# Fitting a nanobody to the surface of VapC

How does a binder grip a surface made largely of exposed backbone, prolines and leucines? Backbone groups need precisely placed hydrogen-bond partners, while nonpolar side chains need a complementary shape. That is the problem at this site on the bacterial tRNA(fMet)-specific endonuclease VapC. All structures and outcomes here are computed predictions, not measurements, and real binding may differ.

Target: MQRYLLDTNAIIYLIGGRLAGPLPAGRYSFSVISEIELLSFPGLSAEDDQKITELLALLDRVELTQAVRFEAITLRKQKRFKLPDAIIAASAINRNATLFTNDQAFYVTSGLTVQPLKLISPS

Starting nanobody: QVQLQESGGGLVQAGGSLRLSCAASGTLSGILQRGWYRQAPGKEREFVAAIYGGGIISYADSVKGRFTISRDNAKNTVYLQMNSLKPEDTAVYYCAVAFVRRGSGEIAAYWGQGTQVTVSS

This is the structural model for those sequences.
């Protein structure tokens, strides 16, 4: 079964109705870093909090384990990643998951398979 | 297993209207996206309209204002009302659904077989 990991923006796009194509079938995960970013957003409405919480409860959380930390350290030595991005990439590698992201920072990362999200044009 | 059945396609003159239906077998829960896509000969499949799990509706720019997506959850059916049809709307229209399987982190995605819409000038 294909494994995917959603970056923070991918989760935002899914909840916000920005994805043009349906998500492919597979096993979906997210980094604990994305959970923190989403649920700590200033001014988050109770409705949006509930949407995020319900979605994440259905998916696999990748914790910041020793294995994920070691991989994130390796990634930061090899290229200049922002710390959250390094943890997200390390989480995808740890899960043998394809990372759904439109952030070009991930695209030339050794050991990481990346797939872009097709988005609906802003209206 | 979920099966999707589109209906309502056909031949219509430019300026006319059609209503597409997509009925799903069985009960769906955990719906993330359901909507309509189309593919004209020699082109890639493109997004038309979708309803997302929280009720947000999105349209492709090319159909905004002319097409309306709606749902009847009791019937597990999504509709596409297509008004002011143009020859460039000619395509096979597919419905698709993505949902989370009960009791797992697995997302399932299903596509219908498609229904032909032909708009004559």
């Amino acid at each position: 079964m294909q494994r995917y990991l959603l970056d923070t923006n991918a989760i935002i796009y899914l909840i916000g109705g920005r994805l043009a194509g349906p998500l492919p079938a597979g096993r979906y995960s997210f980094s604990v870093i994305s959970e923190i970013e989403l649920l700590s957003f200033p001014g988050l409405s109770a409705e949006d909090d509930q949407k995020i919480t319900e979605l994440l409860a259905l998916l696999d959380r990748v914790e910041l384990t020793q294995a994920v930390r070691f991989e994130a350290i390796t990634l930061r030595k090899q290229k200049r990643f922002k710390l959250p991005d390094a943890i997200i990439a390390a989480s995808a590698i740890n899960r043998n998951a394809t990372l759904f992201t439109n952030d070009q920072a991930f695209y030339v990362t050794s050991g990481l398979t990346v797939q872009p999200l097709k988005l609906i044009s802003p209206s | 297993q979920v099966q999707l059945q589109e209906s309502g396609g056909g031949l219509v003159q430019a300026g006319g209207s059609l209503r597409l239906s997509c009925a799903a077998s069985g009960t769906l829960s955990g719906i993330l996206q359901r909507g309509w896509y189309r593919q004209a000969p020699g082109k890639e499949r493109e997004f038309v309209a979708a309803i997302y799990g929280g009720g947000i509706i999105s349209y492709a720019d090319s159909v905004k204002g002319r097409f309306t997506i709606s749902r009847d959850n009791a019937k597990n059916t999504v509709y596409l009302q297509m008004n002011s049809l143009k020859p460039e709307d000619t395509a096979v229209y597919y419905c698709a659904v993505a949902f989370v399987r009960r009791g797992s982190g697995e997302i399932a995605a299903y596509w219908g077989q498609g229904t032909q819409v032909t708009v004559s000038s």

Residues are numbered sequentially along each chain, not by an antibody scheme. Each mutant is made from, and compared with, the best nanobody so far, called the parent.

## 1. I56H and V100M

The binder's Ile56, in CDR2, rests on target Gly16, and its Val100, in CDR3, on target Leu58. How would I56H and V100M change the interaction?

They are predicted to weaken it greatly, and no reliable binding geometry emerges. Compact, branched side chains may suit these spots better than polar histidine or flexible methionine, but either mutation could be responsible.

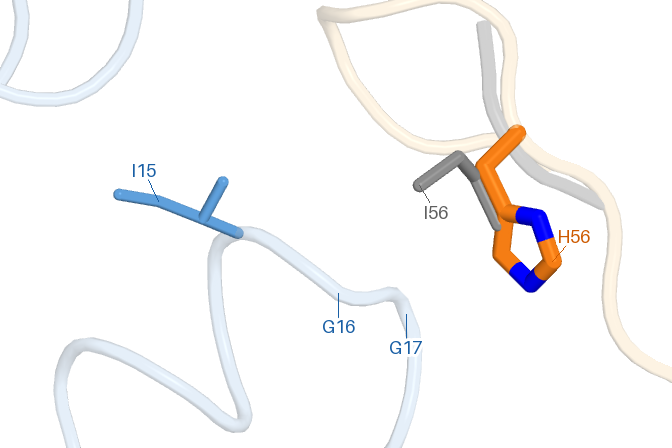
I56H overlaid on the parent's pose near target Ile15, Gly16 and Gly17, with the old side chain gray, the new one orange and target residues blue. These views use one predicted model apiece and draw its polar contacts as dashes; the text counts only contacts that most of the models share.

## 2. Y52N and A108L

In CDR2, Tyr52 lies against target Gly17 and hydrogen-bonds to the backbone of target Leu19. In CDR3, Ala108 only grazes target Ala25. Do Y52N and A108L help or hurt?

They hurt predicted binding. Asn52 bonds to the backbone of target Ile15 instead, and Leu108 remains peripheral. The binder's Gln33 also loses its hold on target Pro22 and Leu23, as does its Ala109 on target Ala25. Removing the ring may loosen the surrounding interface, though Leu108 could contribute.

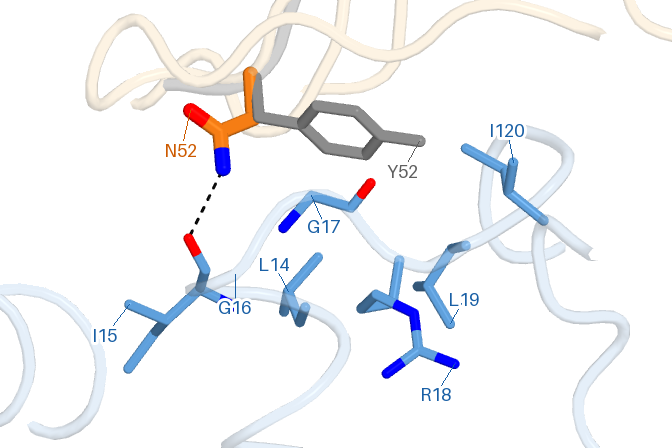
Y52N beside target Ile15, Gly17 and Leu19.

## 3. L32F and I107Y

Leu32 of CDR1 brushes target Leu14, Leu23 and Leu55. Ile107 of CDR3 pairs its backbone with target Gly26 and leans on target Tyr28. Do L32F and I107Y cost us any binding?

Yes, binding is expected to fall, and the mutant cannot be placed with confidence. Both mutations add an aromatic ring, and one or both may crowd the interface.

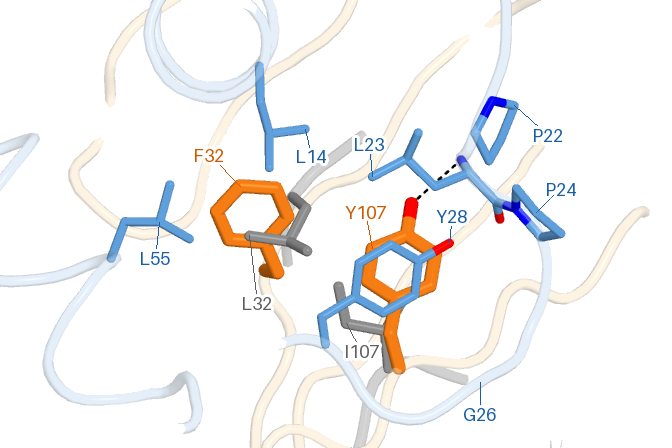
I107Y and L32F among target Leu14, Leu23, Gly26 and Tyr28.

## 4. E106D and I107W

The binder's Glu106 touches target Met1, while its neighbor Ile107 engages target Gly26 and Tyr28. What would E106D and I107W do to the interaction?

They would weaken it sharply, according to the prediction, which leaves the contacts unresolved. Tryptophan may be too bulky here, and the shorter aspartate may reach the target less well.

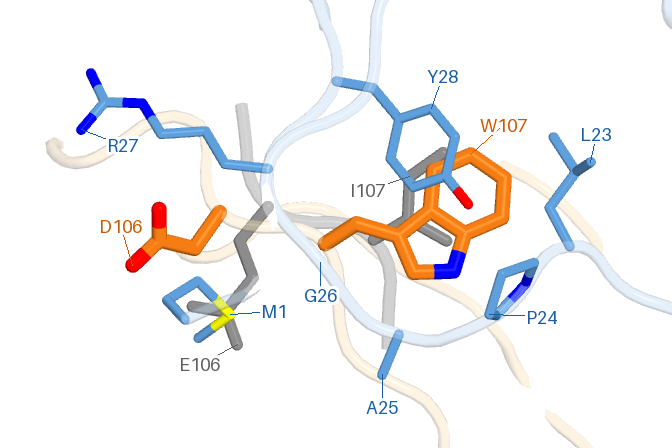
I107W and E106D near target Met1, Gly26 and Tyr28.

## 5. S104V and G105D

In CDR3, Ser104 skims target Leu58, and Gly105 shares a backbone hydrogen bond with target Tyr28. Are S104V and G105D a help or a hindrance?

They are a severe hindrance to modelled binding, with no dependable complex to inspect. Glycine allows backbone angles that other residues resist, so replacing it may distort the loop, although valine could also be at fault.

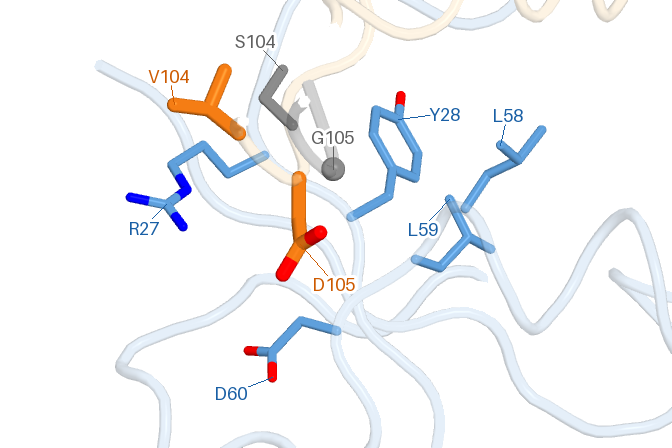
G105D and S104V beside target Arg27, Tyr28, Leu58 and Asp60.

## 6. I107V

The parent is still the starting nanobody, whose Ile107 bonds to target Gly26 and rests against target Tyr28. I107V shortens that side chain by one carbon. Does this cost anything?

No, it brings a large predicted gain, and this mutant becomes the parent. Val107 keeps the same backbone bond and packing partner, so the contacts alone do not explain the result. Valine retains the branching that favors an extended backbone, and its smaller size may let the two chains settle together more easily.

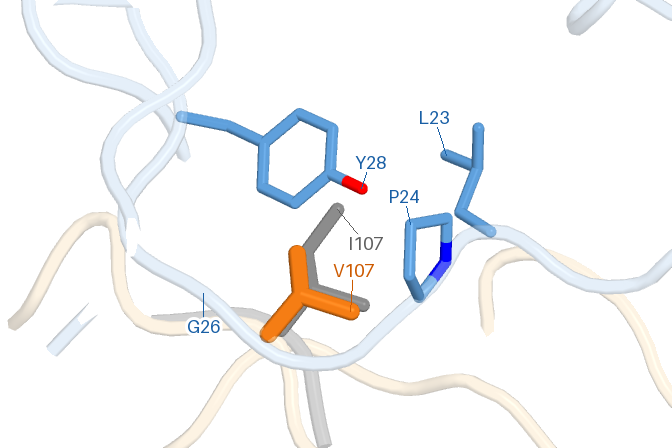
I107V against target Leu23, Pro24, Gly26 and Tyr28.

## 7. A96N and V107Q

Ala96, at the base of CDR3, contacts target Pro22, and the binder's Val107 meets target Gly26 and Tyr28. How would A96N and V107Q affect binding?

They are expected to weaken it substantially, and the bound arrangement is uncertain. Each replaces a small nonpolar group with an amide, which may have to shed water without finding a hydrogen-bond partner.

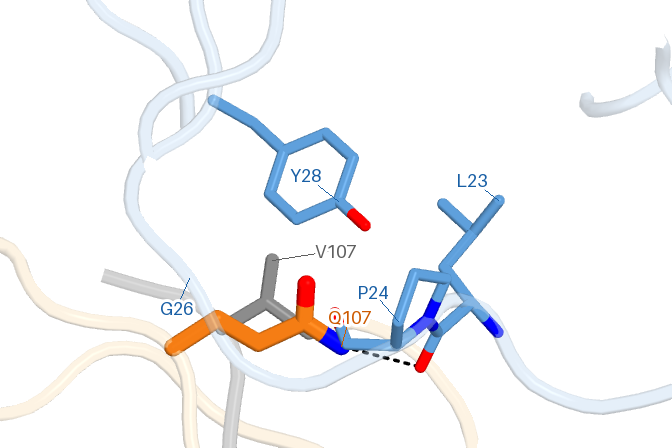
V107Q near target Leu23, Gly26 and Tyr28.

## 8. S58R and G105L

The binder's Ser58 hydrogen-bonds to the backbone of target Gly17, and its Gly105 to that of target Tyr28. Do S58R and G105L help or hurt?

They hurt, by the computed comparison. Arg58 bonds to the backbone of target Gly16 and Gly17 and reaches target Ile120. Leu105 touches target Arg27, Leu59 and Asp60, but the backbone bond to Tyr28 disappears. That loss may outweigh the added contacts, though neither mutation is tested alone.

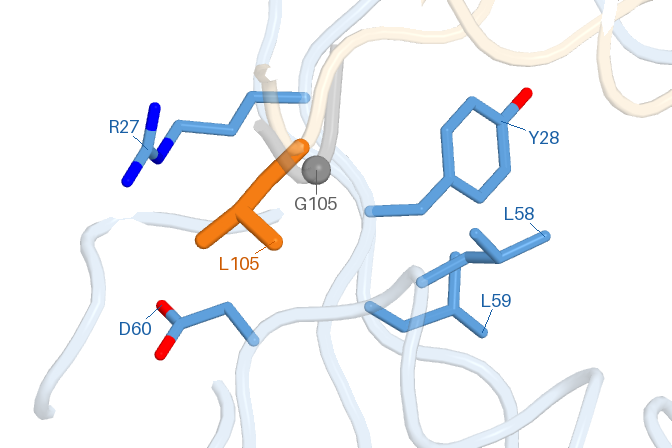
G105L beside target Arg27, Tyr28, Leu59 and Asp60.

## 9. Y52W and S58H

In CDR2, Tyr52 engages target Gly17 and Leu19, while Ser58 bonds to the same glycine. Is there a price for Y52W and S58H?

Yes, a heavy one in predicted binding, and no convincing placement is found. Enlarging two side chains that face the same stretch of target backbone may overfill the space.

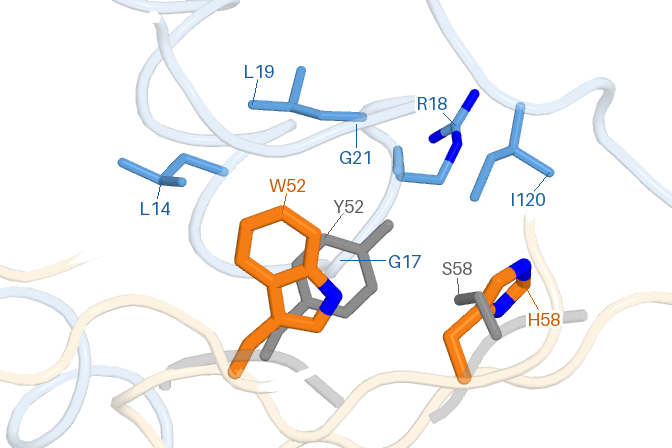
Y52W and S58H around target Gly17, Leu19 and Ile120.

## 10. V100I and V107I

The binder's Val100 sits on target Leu58, and its Val107 lies along target Gly26 and Tyr28. How would V100I and V107I, each adding one carbon, change the interaction?

They would greatly weaken the modelled interaction, leaving no trustworthy contacts to compare. V107I undoes the favorable change in mutant 6 and could account for the loss by itself, so we learn little about Ile100.

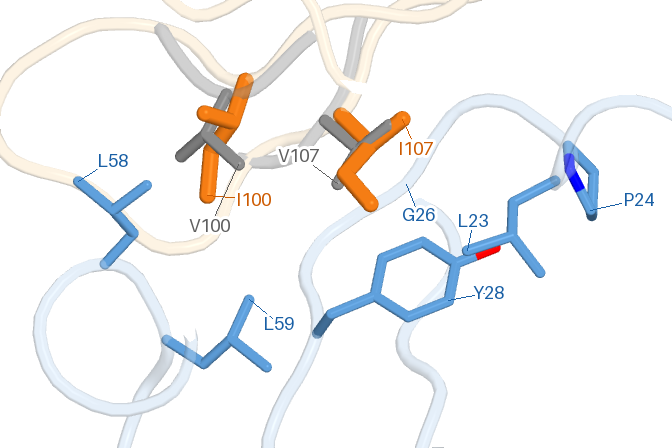
V107I and V100I near target Gly26, Tyr28 and Leu58.

## 11. Y52D and S104G

The binder's Tyr52 covers target Gly17 and bonds to target Leu19, whereas its Ser104 scarcely reaches target Leu58. Do Y52D and S104G improve binding or impair it?

They are predicted to impair it badly, and the mutant's position on the target is unclear. Aspartate puts a charge where a ring lay, probably a poor trade beside nonpolar groups and backbone carbonyls. Glycine may also make CDR3 floppier.

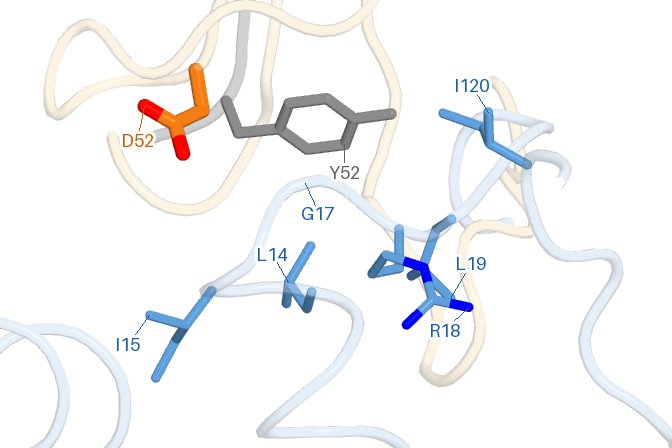
Y52D overlaid on the parent's pose near target Leu14, Gly17 and Leu19.

## 12. Y52F and A109R

Y52F removes the hydroxyl from the binder's Tyr52, which contacts target Gly17 and bonds to target Leu19. A109R replaces a CDR3 alanine lying against target Pro24 and Ala25. Do we give up any binding?

No, predicted binding improves, and both mutations pass into the parent. Phe52 loses the hydrogen bond but nestles against target Leu14, Gly17 and Leu19. Arg109 lies along target Pro22 and Pro24 and bonds to the backbone of Pro22. Better nonpolar packing, the new bond or both could explain the gain.

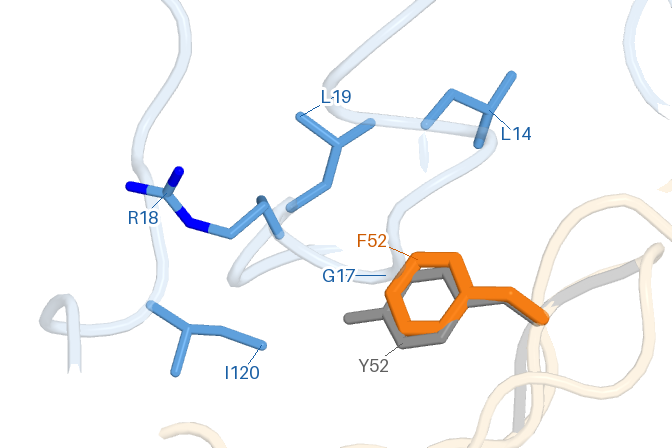
Y52F among target Leu14, Gly17 and Leu19.

## 13. G30N and S104P

Gly30 of CDR1 makes only glancing contact with target Leu58, and the parent's Ser104 now has no consistent target partner. How would G30N and S104P alter the interaction?

They are expected to strengthen it, and both are carried forward. Asn30 rests on target Leu58. Pro104 touches target Asp60, and its backbone accepts a hydrogen bond from target Arg27. The binder's Gly105 also gains a backbone bond to target Leu58. Proline may hold the loop in a suitable shape, but its share cannot be separated from that of Asn30.

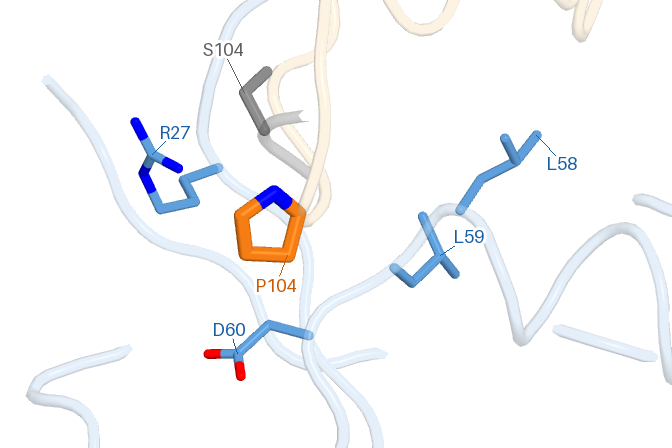
S104P beside target Arg27, Leu58 and Asp60.

## 14. V107W and R109L

In CDR3, Val107 contacts target Gly26 and Tyr28, while Arg109 bonds to target Pro22 and touches target Pro24. Do V107W and R109L help or hurt?

They hurt computed binding a great deal. Trp107 keeps valine's contacts and adds target Leu14, Leu23 and Leu59, and the binder's Tyr37 gains contact with target Gly21. However, the binder's Leu32 and Gln33 lose target Leu14, and Gln33 loses its bond to Gly21. Leu109 touches target Pro22 and Ala25 without arginine's hydrogen bond. The large ring may win its contacts by displacing CDR1, with the missing bond adding to the loss.

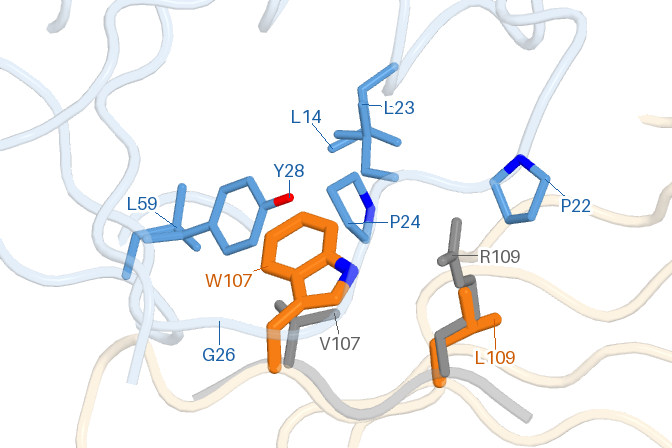
V107W and R109L among target Leu14, Pro22, Leu23, Tyr28 and Leu59.

## 15. V107S

The binder's Val107 meets target Gly26 through its backbone and fits against target Tyr28. Does V107S, a smaller and polar replacement, cost us anything?

Yes, the predicted loss is large, and no reliable complex results. Serine could in principle make the same backbone bond, which suggests that valine's nonpolar, branched side chain matters too. Small size alone is not enough.

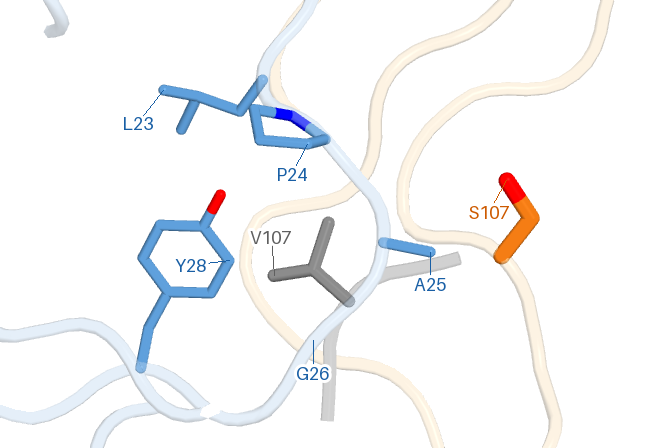
V107S overlaid on the parent's pose near target Leu23, Gly26 and Tyr28.

## 16. E106Y and V107F

In CDR3, Glu106 lies against target Met1, and Val107 against target Gly26 and Tyr28. What would E106Y and V107F do to binding?

They are predicted to weaken it markedly, and the new contacts cannot be assigned. Adjacent rings may keep this segment from lying along the target strand, in keeping with the other mutants carrying an aromatic residue at binder position 107.

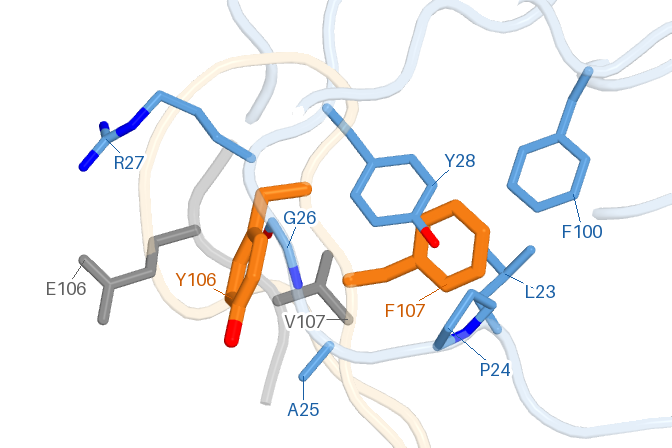
V107F and E106Y overlaid on the parent's pose near target Gly26, Arg27 and Tyr28.

## 17. N30I and V107F

The binder's Asn30 touches target Leu58, and its Val107 adjoins target Gly26 and Tyr28. Do N30I and V107F help or hurt?

They hurt modelled binding severely, with no well-defined placement. Phe107 is shared with mutant 16, making its bulk the likelier cause, although Ile30 may contribute.

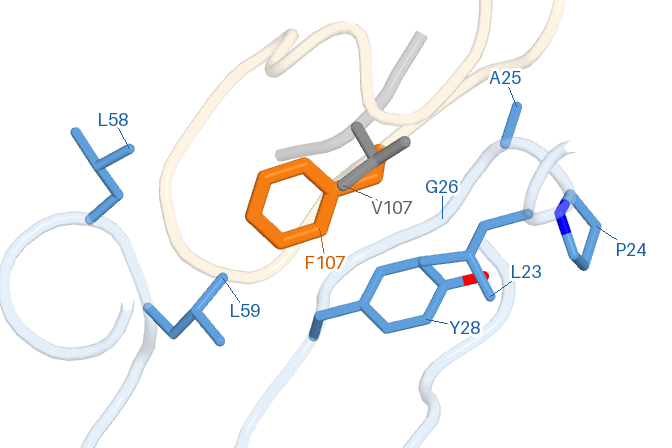
V107F overlaid on the parent's pose near target Leu23, Gly26, Tyr28 and Leu59.

## What this target wants from a binder

The best design is mutant 13, which carries G30N, Y52F, S104P, I107V and A109R. It is predicted to bind far better than the starting nanobody, and its interface is modelled with confidence.

Final nanobody: QVQLQESGGGLVQAGGSLRLSCAASGTLSNILQRGWYRQAPGKEREFVAAIFGGGIISYADSVKGRFTISRDNAKNTVYLQMNSLKPEDTAVYYCAVAFVRRGPGEVARYWGQGTQVTVSS

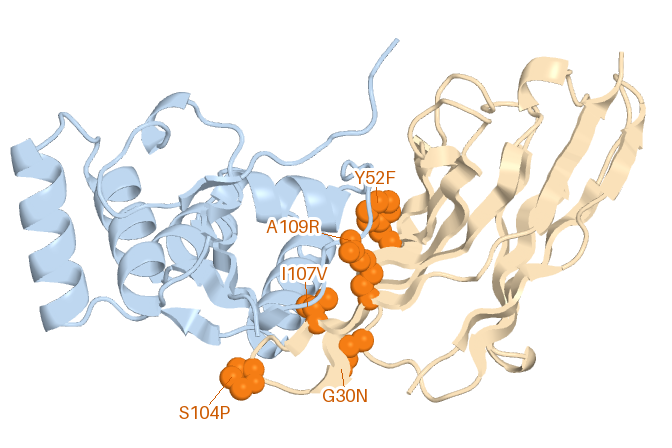
The final complex, with the target pale blue, the binder pale orange and side chains that differ from the start as orange spheres.

The predictions favor a CDR3 that pairs backbone to backbone with the target, joining binder Gly105 to target Tyr28 and Leu58, and binder Val107 to target Gly26. The clearest preference is for a small, branched, nonpolar side chain at position 107, where single mutations place valine well above isoleucine and serine.

Around that pairing, the binder's Leu32, Gln33 and Phe52 cover target Leu14, its Asn30 and Val100 meet target Leu58, and its Tyr37, Arg109 and Trp111 surround target Pro22. Its polar Gln33, Ser58 and Arg109 bond to exposed target backbone. The predictions favor a plain phenyl ring at 52 with arginine at 109, and asparagine at 30 with a rigid proline at 104, though each benefit is seen only for the pair.

They disfavor bulky or polar residues at binder position 107. On the weaker evidence of paired mutations, they also disfavor replacing Gly105, enlarging Ser58, or putting a small polar residue or tryptophan at 52. Extra contacts appear to be a poor bargain when they cost existing hydrogen bonds to the target's backbone.